The surface covered by this nanobody, on DNA polymerase III subunit chi from Betaproteobacteria, consisted of a helical face bearing tryptophan, methionine and glutamate side chains, together with the loops that follow it. All structures and binding outcomes described here were computed predictions, not measurements.

Target sequence: MTQIDFYFNSSDKYRLAVRLGAKSLEQSTRILVLTPDVDATERMEMLFWTLQQTSFFPHCRSHHALASETPIIIDHEAETLVHDELLLNLCDSYPPFFSRFQRLIEIVGPDDADKAAARQRYKFYRDRGYEIRQHDMSGKRV

Starting nanobody: QVQLVESGGGLVQAGGSLRLSCAASGSTSNIVYTGWYRQAPGKQRELVAAINDYGLIPYADSVKGRFTLSRDNAKNTVYLQMNSLKPEDTAVYYCNVYGGKNYWGQGTQVTVSS

In silico complex, binder last:
């Protein structure tokens, strides 16, 4: 049964996503970073290259021939799922395929629309009997 | 396997320009991204610029506006045009390709004199 982790009170959810992706790479855990659109995909690709300029974060999109060999997948299109370990959701809605993953990470951004959408996802998982771990990011710089 | 050959390094005065080339050969059909990294004495290797197969080109902040990365897919070659060079740009510049694993060139020395 998928383990669900909510990170709330984050000041910048995209920078937190890079940090969590870096942690998954250190733990040899394969990750899908699911984004809402191509602009968010490109933003995440840029951040994985530039946020820690001395680090290498091998990443590609889900349809690439090397996707199954690449530890970090960043995409807004997820019809082909090559990983089953860690799903990081940056969309406003829940990912319909989340139960195929061992772990799902949800991040709540700072604006009211993001919080409202996250409350709906939280309720959806809770009402279906998923255990939810909560991570308070207050006072942490990301 | 991917083999990388860098060229175009050298000695140049501050304010000058150089153009680096990285030619890739071998199993190049599945390259995800190609880029340039540099390492100054006593420092860690750091990103300069990279390009992926969708044409996205991140630059390090320290080189943005001065360096331009371009690609010639017919030649499997990536170029780094370096303008307005500063002594701080002095380093060994390495070509890098990710294609399932990381491939590195031997490096080319760039020295910028004041």
């Amino acid at each position: 049964m998928t383990q669900i982790d909510f990170y709330f009170n984050s000041s910048d959810k995209y920078r937190l996503a890079v940090r969590l992706g870096a942690k998954s790479l250190e733990q040899s855990t394969r990750i899908l970073v699911l984004t809402p659109d191509v602009d968010a995909t490109e933003r995440m690709e840029m951040l994985f290259w530039t946020l820690q300029q001395t680090s290498f974060f091998p990443h590609c999109r889900s349809h690439h021939a090397l996707a199954s060999e690449t530890p970090i997948i960043i995409d807004h299109e997820a019809e082909t799922l090559v990983h089953d370990e860690l799903l990081l959701n940056l969309c406003d809605s829940y990912p319909p395929f989340f139960s195929r993953f061992q772990r799902l990470i949800e991040i709540v951004g700072p604006d009211d629309a993001d919080k409202a959408a996250a409350r709906q996802r939280y309720k959806f998982y809770r009402d279906r009997g998923y255990e939810i771990r909560q991570h308070d990011m207050s006072g942490k710089r990301v | 396997q991917v083999q990388l050959v860098e060229s175009g390094g050298g000695l140049v005065q501050a304010g000058g320009s150089l153009r680096l080339s990285c030619a890739a050969s071998g199993s190049t059909s599945n390259i995800v991204y190609t880029g340039w990294y540099r390492q100054a004495p006593g420092k860690q290797r750091e990103l300069v610029a990279a390009i992926n197969d969708y044409g996205l080109i991140p630059y390090a902040d320290s080189v943005k506006g001065r360096f331009t990365l371009s690609r010639d897919n017919a030649k499997n070659t990536v170029y780094l045009q370096m303008n307005s060079l500063k002594p701080e740009d002095t380093a060994v510049y390495y070509c890098n390709v990710y294609g399932g694993k990381n491939y590195w060139g031997q490096g080319t020395q760039v020295t910028v004199s004041s």

Residues are numbered sequentially along each chain, rather than by an antibody scheme. Each candidate was made from the running best, initially the starting nanobody, and compared with it.

## Candidate 1: L56Q

Per the model, L56Q probably impaired recognition of the target. Leu56, in the binder's CDR2 loop, had rested against target Glu42, Glu45, Met46 and Trp49. Glutamine kept Met46 and hydrogen-bonded to Glu45, but lost Glu42 and Trp49. The new polar bond apparently did not repay the lost packing.

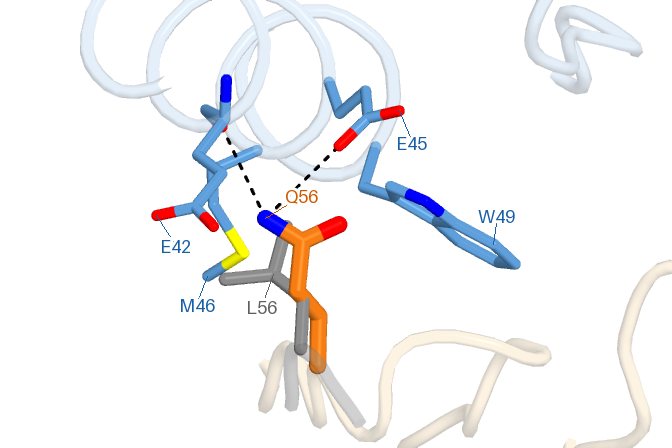
L56Q beside target Glu42, Glu45, Met46 and Trp49, with the old side chain gray, the new one orange and target residues blue. Dashes in these pictures mark polar contacts in a single prediction; the text follows the consensus of the predictions, so the two can differ.

## Candidate 2: Y54L and Y98S

Y54L with Y98S rendered the binder far less sticky in the prediction. Binder Tyr54 (CDR2) had leaned on target Arg61, while Tyr98 (CDR3) had met target Pro58 and hydrogen-bonded to Thr70. No reliable complex emerged. Losing either broad aromatic ring could have been responsible.

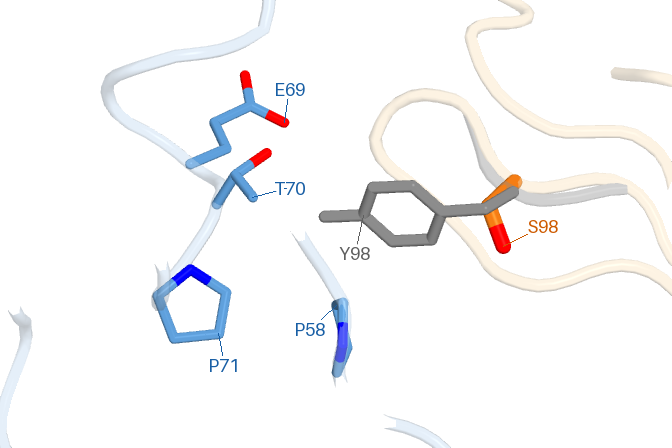
Y98S laid onto the earlier pose, near target Pro58, Glu69, Thr70 and Pro71.

## Candidate 3: Y33H and L56P

With Y33H and L56P, binding was expected to be poorer. In CDR1, histidine kept tyrosine's contact with target Trp49 and added Phe56. Proline held target Glu42 and Met46 but gave up Glu45 and Trp49, and hydrogen bonds shifted elsewhere. Its short, rigid ring may have covered the helix poorly, though neither mutation was tested alone.

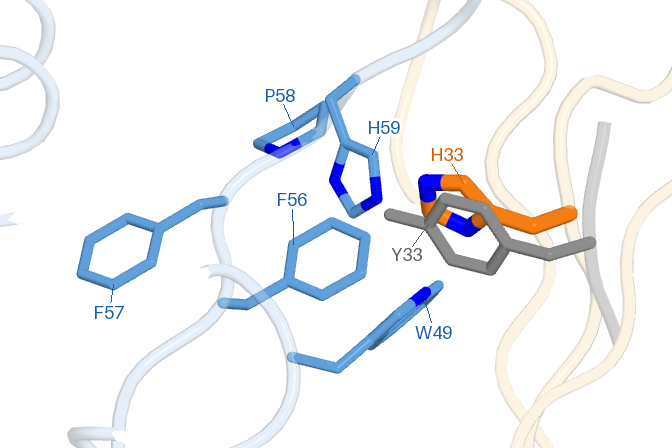
Y33H with target Trp49 and Phe56 through His59.

## Candidate 4: I31W and Y98D

For I31W with Y98D, predicted binding moved sharply downward. Binder Ile31 (CDR1) had only grazed target His64, and the variant could not be placed with confidence. Tryptophan added bulk, while aspartate replaced an aromatic ring with a negative charge near target Glu69; either might have hurt.

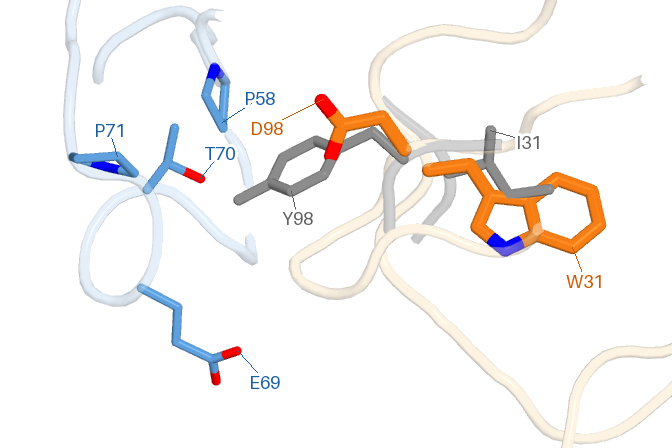
Y98D and I31W laid onto the earlier pose, with target Pro58, Glu69, Thr70 and Pro71.

## Candidate 5: V32N and Y54W

Once V32N and Y54W were introduced, the modelled interaction weakened greatly. Binder Val32 (CDR1) had touched target Cys60 and His64, and binder Tyr54 had lain against Arg61. Without a trustworthy pose, the contacts could not show whether the polar amide or the larger ring was at fault.

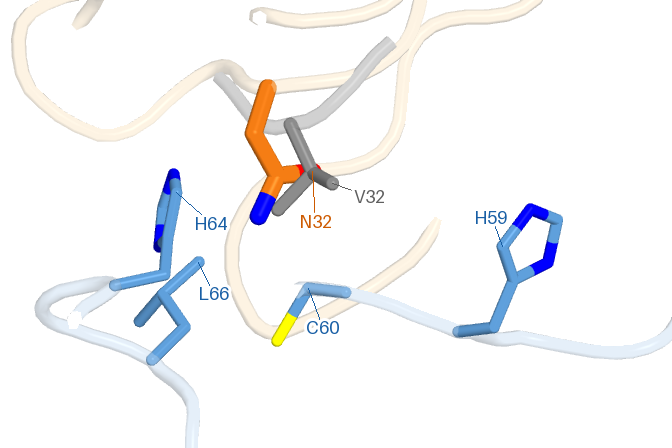
V32N laid onto the earlier pose, near target His59, Cys60, His64 and Leu66.

## Candidate 6: V32I and L56R

The computed effect of V32I with L56R was strongly unfavorable. Isoleucine kept valine's contacts and reached target Leu66, while binder Tyr98 lost target Thr70. Arginine formed a salt bridge with target Glu42 but surrendered all of leucine's packing. Pairing charges on an exposed surface often gains little, because water already solvates them well.

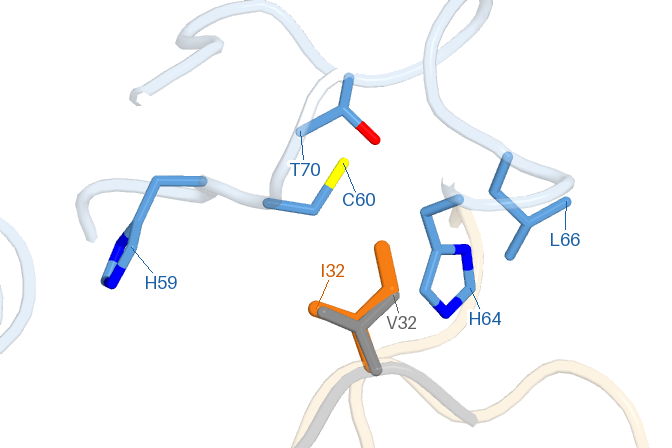
V32I among target His59, Cys60, His64, Leu66 and Thr70.

## Candidate 7: V32I and P58Y

According to the model, V32I with P58Y probably enhanced recognition. Isoleucine again reached target Leu66, and binder Tyr98 again lost Thr70. In CDR2, tyrosine retained proline's contacts with target Met46 and Trp49 and extended to Thr50. Binder framework residue Arg45 also gained a hydrogen bond to the backbone of target Thr54.

Wider coverage of the helix by an aromatic ring was a plausible explanation, although P58Y was never tested alone. Both mutations entered the running best.

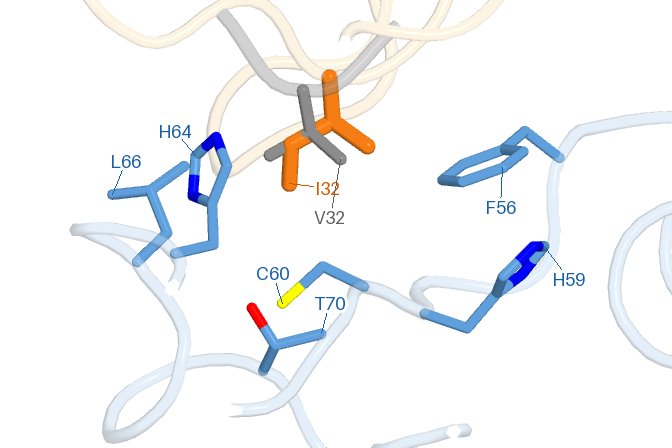
V32I with target Phe56, Cys60, His64, Leu66 and Thr70.

## Candidate 8: L56M and G100I

L56M with G100I left the modelled binder much less sticky. Binder Leu56 had covered target Glu42, Met46 and Trp49, whereas Gly100 (CDR3) had scarcely reached target Leu66. No convincing pose was found. Flexible methionine may have fitted less snugly, or isoleucine may have strained a loop shape that needed glycine.

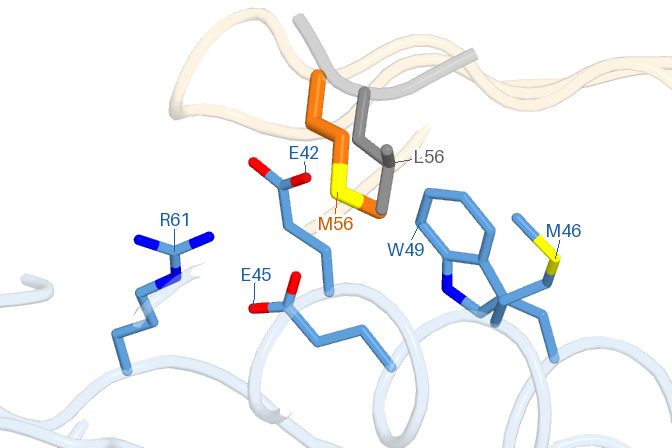
L56M beside target Glu42, Glu45, Met46, Trp49 and Arg61.

## Candidate 9: D53E and I57V

With D53E and I57V, binding was expected to be comparable. Both CDR2 changes were conservative: glutamate preserved aspartate's hydrogen bond to target His64, and valine, like isoleucine, only brushed target Met46 and Trp49. A new hydrogen bond from binder Asn52 to target Glu45 brought no evident benefit, and neither mutation was kept.

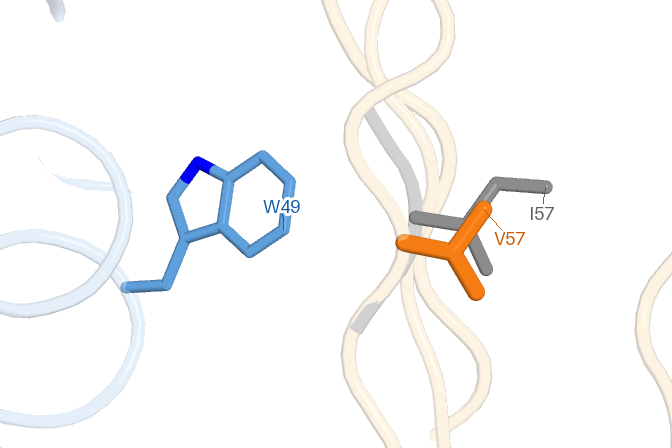
I57V near target Trp49.

## Candidate 10: L56Q

When L56Q was tried on the updated running best, predicted binding fell steeply. This time glutamine kept target Trp49 and hydrogen-bonded to the Glu42 backbone, but lost leucine's packing against Glu42 and Met46. In both backgrounds, an amide seemed a poor substitute for a branched hydrocarbon.

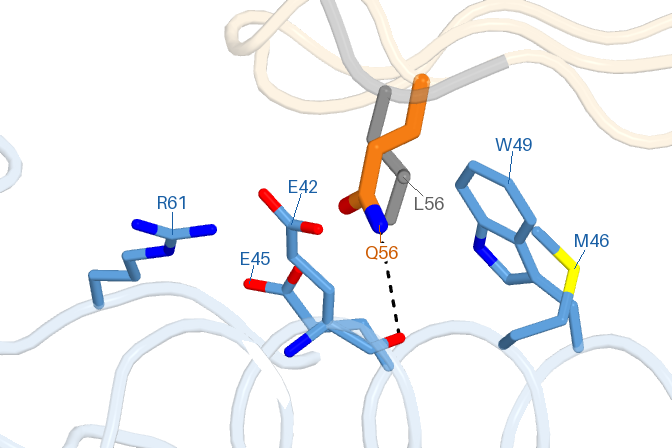
L56Q with target Glu42, Glu45, Met46, Trp49 and Arg61.

## Candidate 11: Y33K and L56Y

After Y33K and L56Y were made, the computed interaction weakened severely. Binder Tyr33 had bridged target Trp49 and Phe56, and binder Leu56 had shared that tryptophan. The variant's placement was uncertain. Lysine brought charge to an aromatic patch and tyrosine may have crowded the helix, but their effects could not be separated.

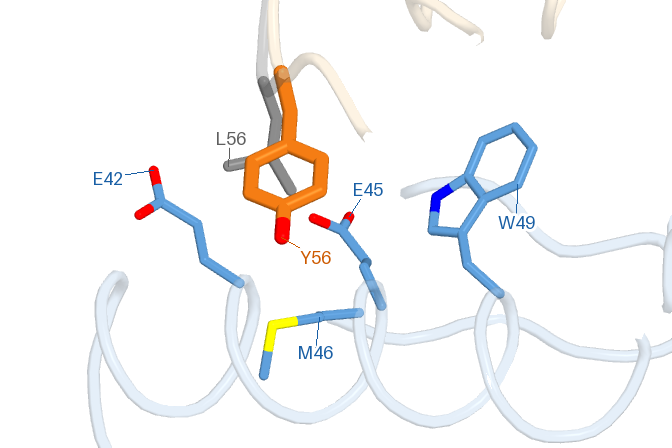
L56Y beside target Glu42, Glu45, Met46 and Trp49.

## Candidate 12: I32G

I32G had a favorable effect on predicted binding. Binder Ile32 had pressed against target Cys60, His64 and Leu66; glycine merely skimmed the latter two. Meanwhile, binder Tyr98 gained target Leu66 and recovered its packing and hydrogen bond with Thr70.

Both candidates that introduced isoleucine had lost that Thr70 contact, so removing the side chain probably gave the tyrosine room. A residue's own contacts can matter less than its effect on a neighbor. I32G joined the running best.

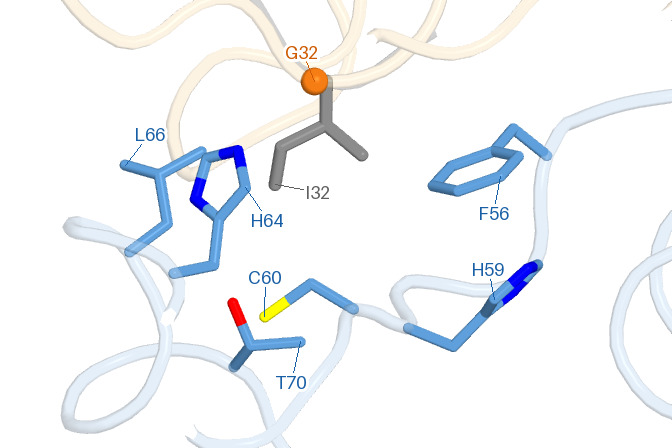
I32G among target Phe56, Cys60, His64, Leu66 and Thr70.

## Candidate 13: N102W

Per the model, N102W probably impaired recognition severely. Binder Asn102 (CDR3) had both nestled against target Phe56 and hydrogen-bonded to its backbone. The variant gave no dependable pose, suggesting that a bulky indole could not take over the compact amide's role.

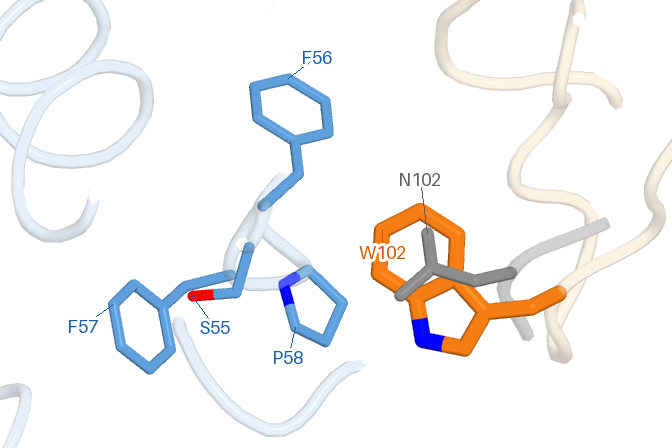
N102W beside target Ser55, Phe56, Phe57 and Pro58.

## Candidate 14: N102G

N102G made the binder less sticky in the prediction. Glycine lost the hydrogen bond to target Phe56 and hardly touched that residue, while binder Tyr37 lost its packing along target Gln53 to Ser55. New contacts from binder Tyr33 and Asn52 apparently did not compensate. Asparagine seemed to help secure this target loop.

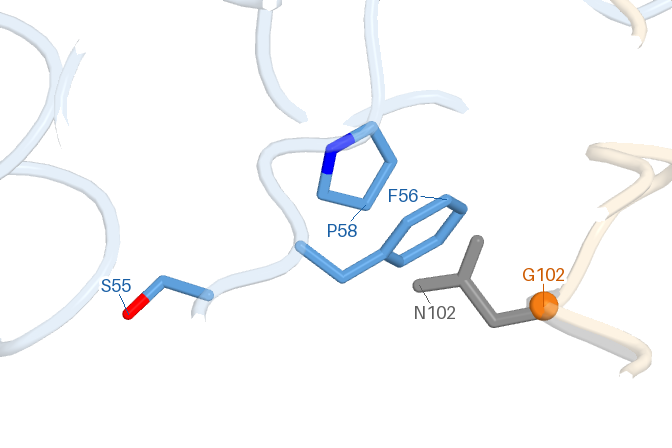
N102G near target Ser55, Phe56 and Pro58.

## Candidate 15: G32D

With G32D, binding was expected to be far poorer. Glycine had sat lightly beside target His64 and Leu66. The binder now adopted a different pose, with aspartate forming a salt bridge to target Arg15 and touching target Leu47. The original site probably accommodated the charge poorly, and an attractive new contact did not make a better interface.

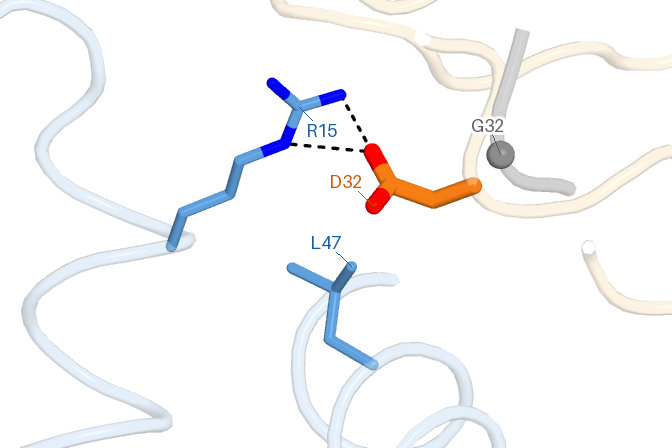
G32D with target Arg15 and Leu47, the old binder laid onto the new pose.

## Candidate 16: Y58G and N102D

Y58G with N102D sent predicted binding sharply downward. No pose was credible enough to interpret. Glycine removed the ring that had covered target Met46, Trp49 and Thr50, while aspartate replaced a hydrogen-bond-donating amide with a charge beside target Phe56. Either change could have contributed.

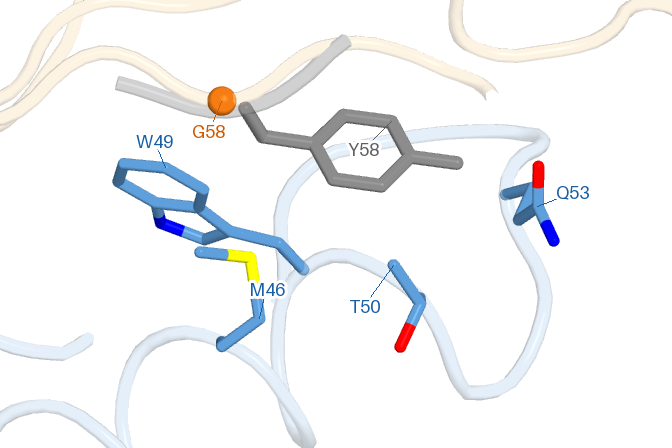
Y58G laid onto the earlier pose, near target Met46, Trp49, Thr50 and Gln53.

## The resulting design

The overall best was candidate 12, which differed from the start by V32G and P58Y. It was predicted to bind far better than the starting nanobody, with a confidently modelled interface.

Final sequence: QVQLVESGGGLVQAGGSLRLSCAASGSTSNIGYTGWYRQAPGKQRELVAAINDYGLIYYADSVKGRFTLSRDNAKNTVYLQMNSLKPEDTAVYYCNVYGGKNYWGQGTQVTVSS

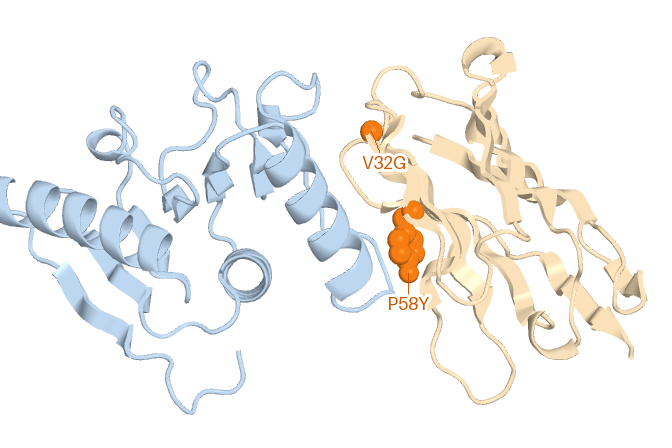
The whole final complex, with the target pale blue, the binder pale orange and side chains that differ from the start as orange spheres.

## What the predictions favored

On the target helix, the predictions favored nonpolar and aromatic coverage around Met46 and Trp49. Binder Leu56 and Tyr58 touched both, while Tyr33, Leu47, Ala50 and Asn52 also surrounded the tryptophan. Every candidate that replaced binder Leu56 fared worse, although only glutamine was tested alone.

Along the target loops, the favored binder kept a compact amide, Asn102, against target Phe56, and an aromatic hydrogen bonder, Tyr98, reaching target Thr70. Glycine at binder position 32 appeared to leave that tyrosine space. Binder Asp53 and Tyr54 met target His64 and Arg61, and framework residues Tyr37, Arg45 and Leu47 hydrogen-bonded to the target backbone, though their individual contributions were not isolated.

The predictions argued against trading helix packing for polar contacts with the target's glutamates, placing a negative charge at binder position 32, or greatly enlarging or removing the side chain of binder Asn102. More tentatively, since the evidence came from paired mutations, they discouraged replacing the binder's tyrosines at positions 33, 54, 58 and 98.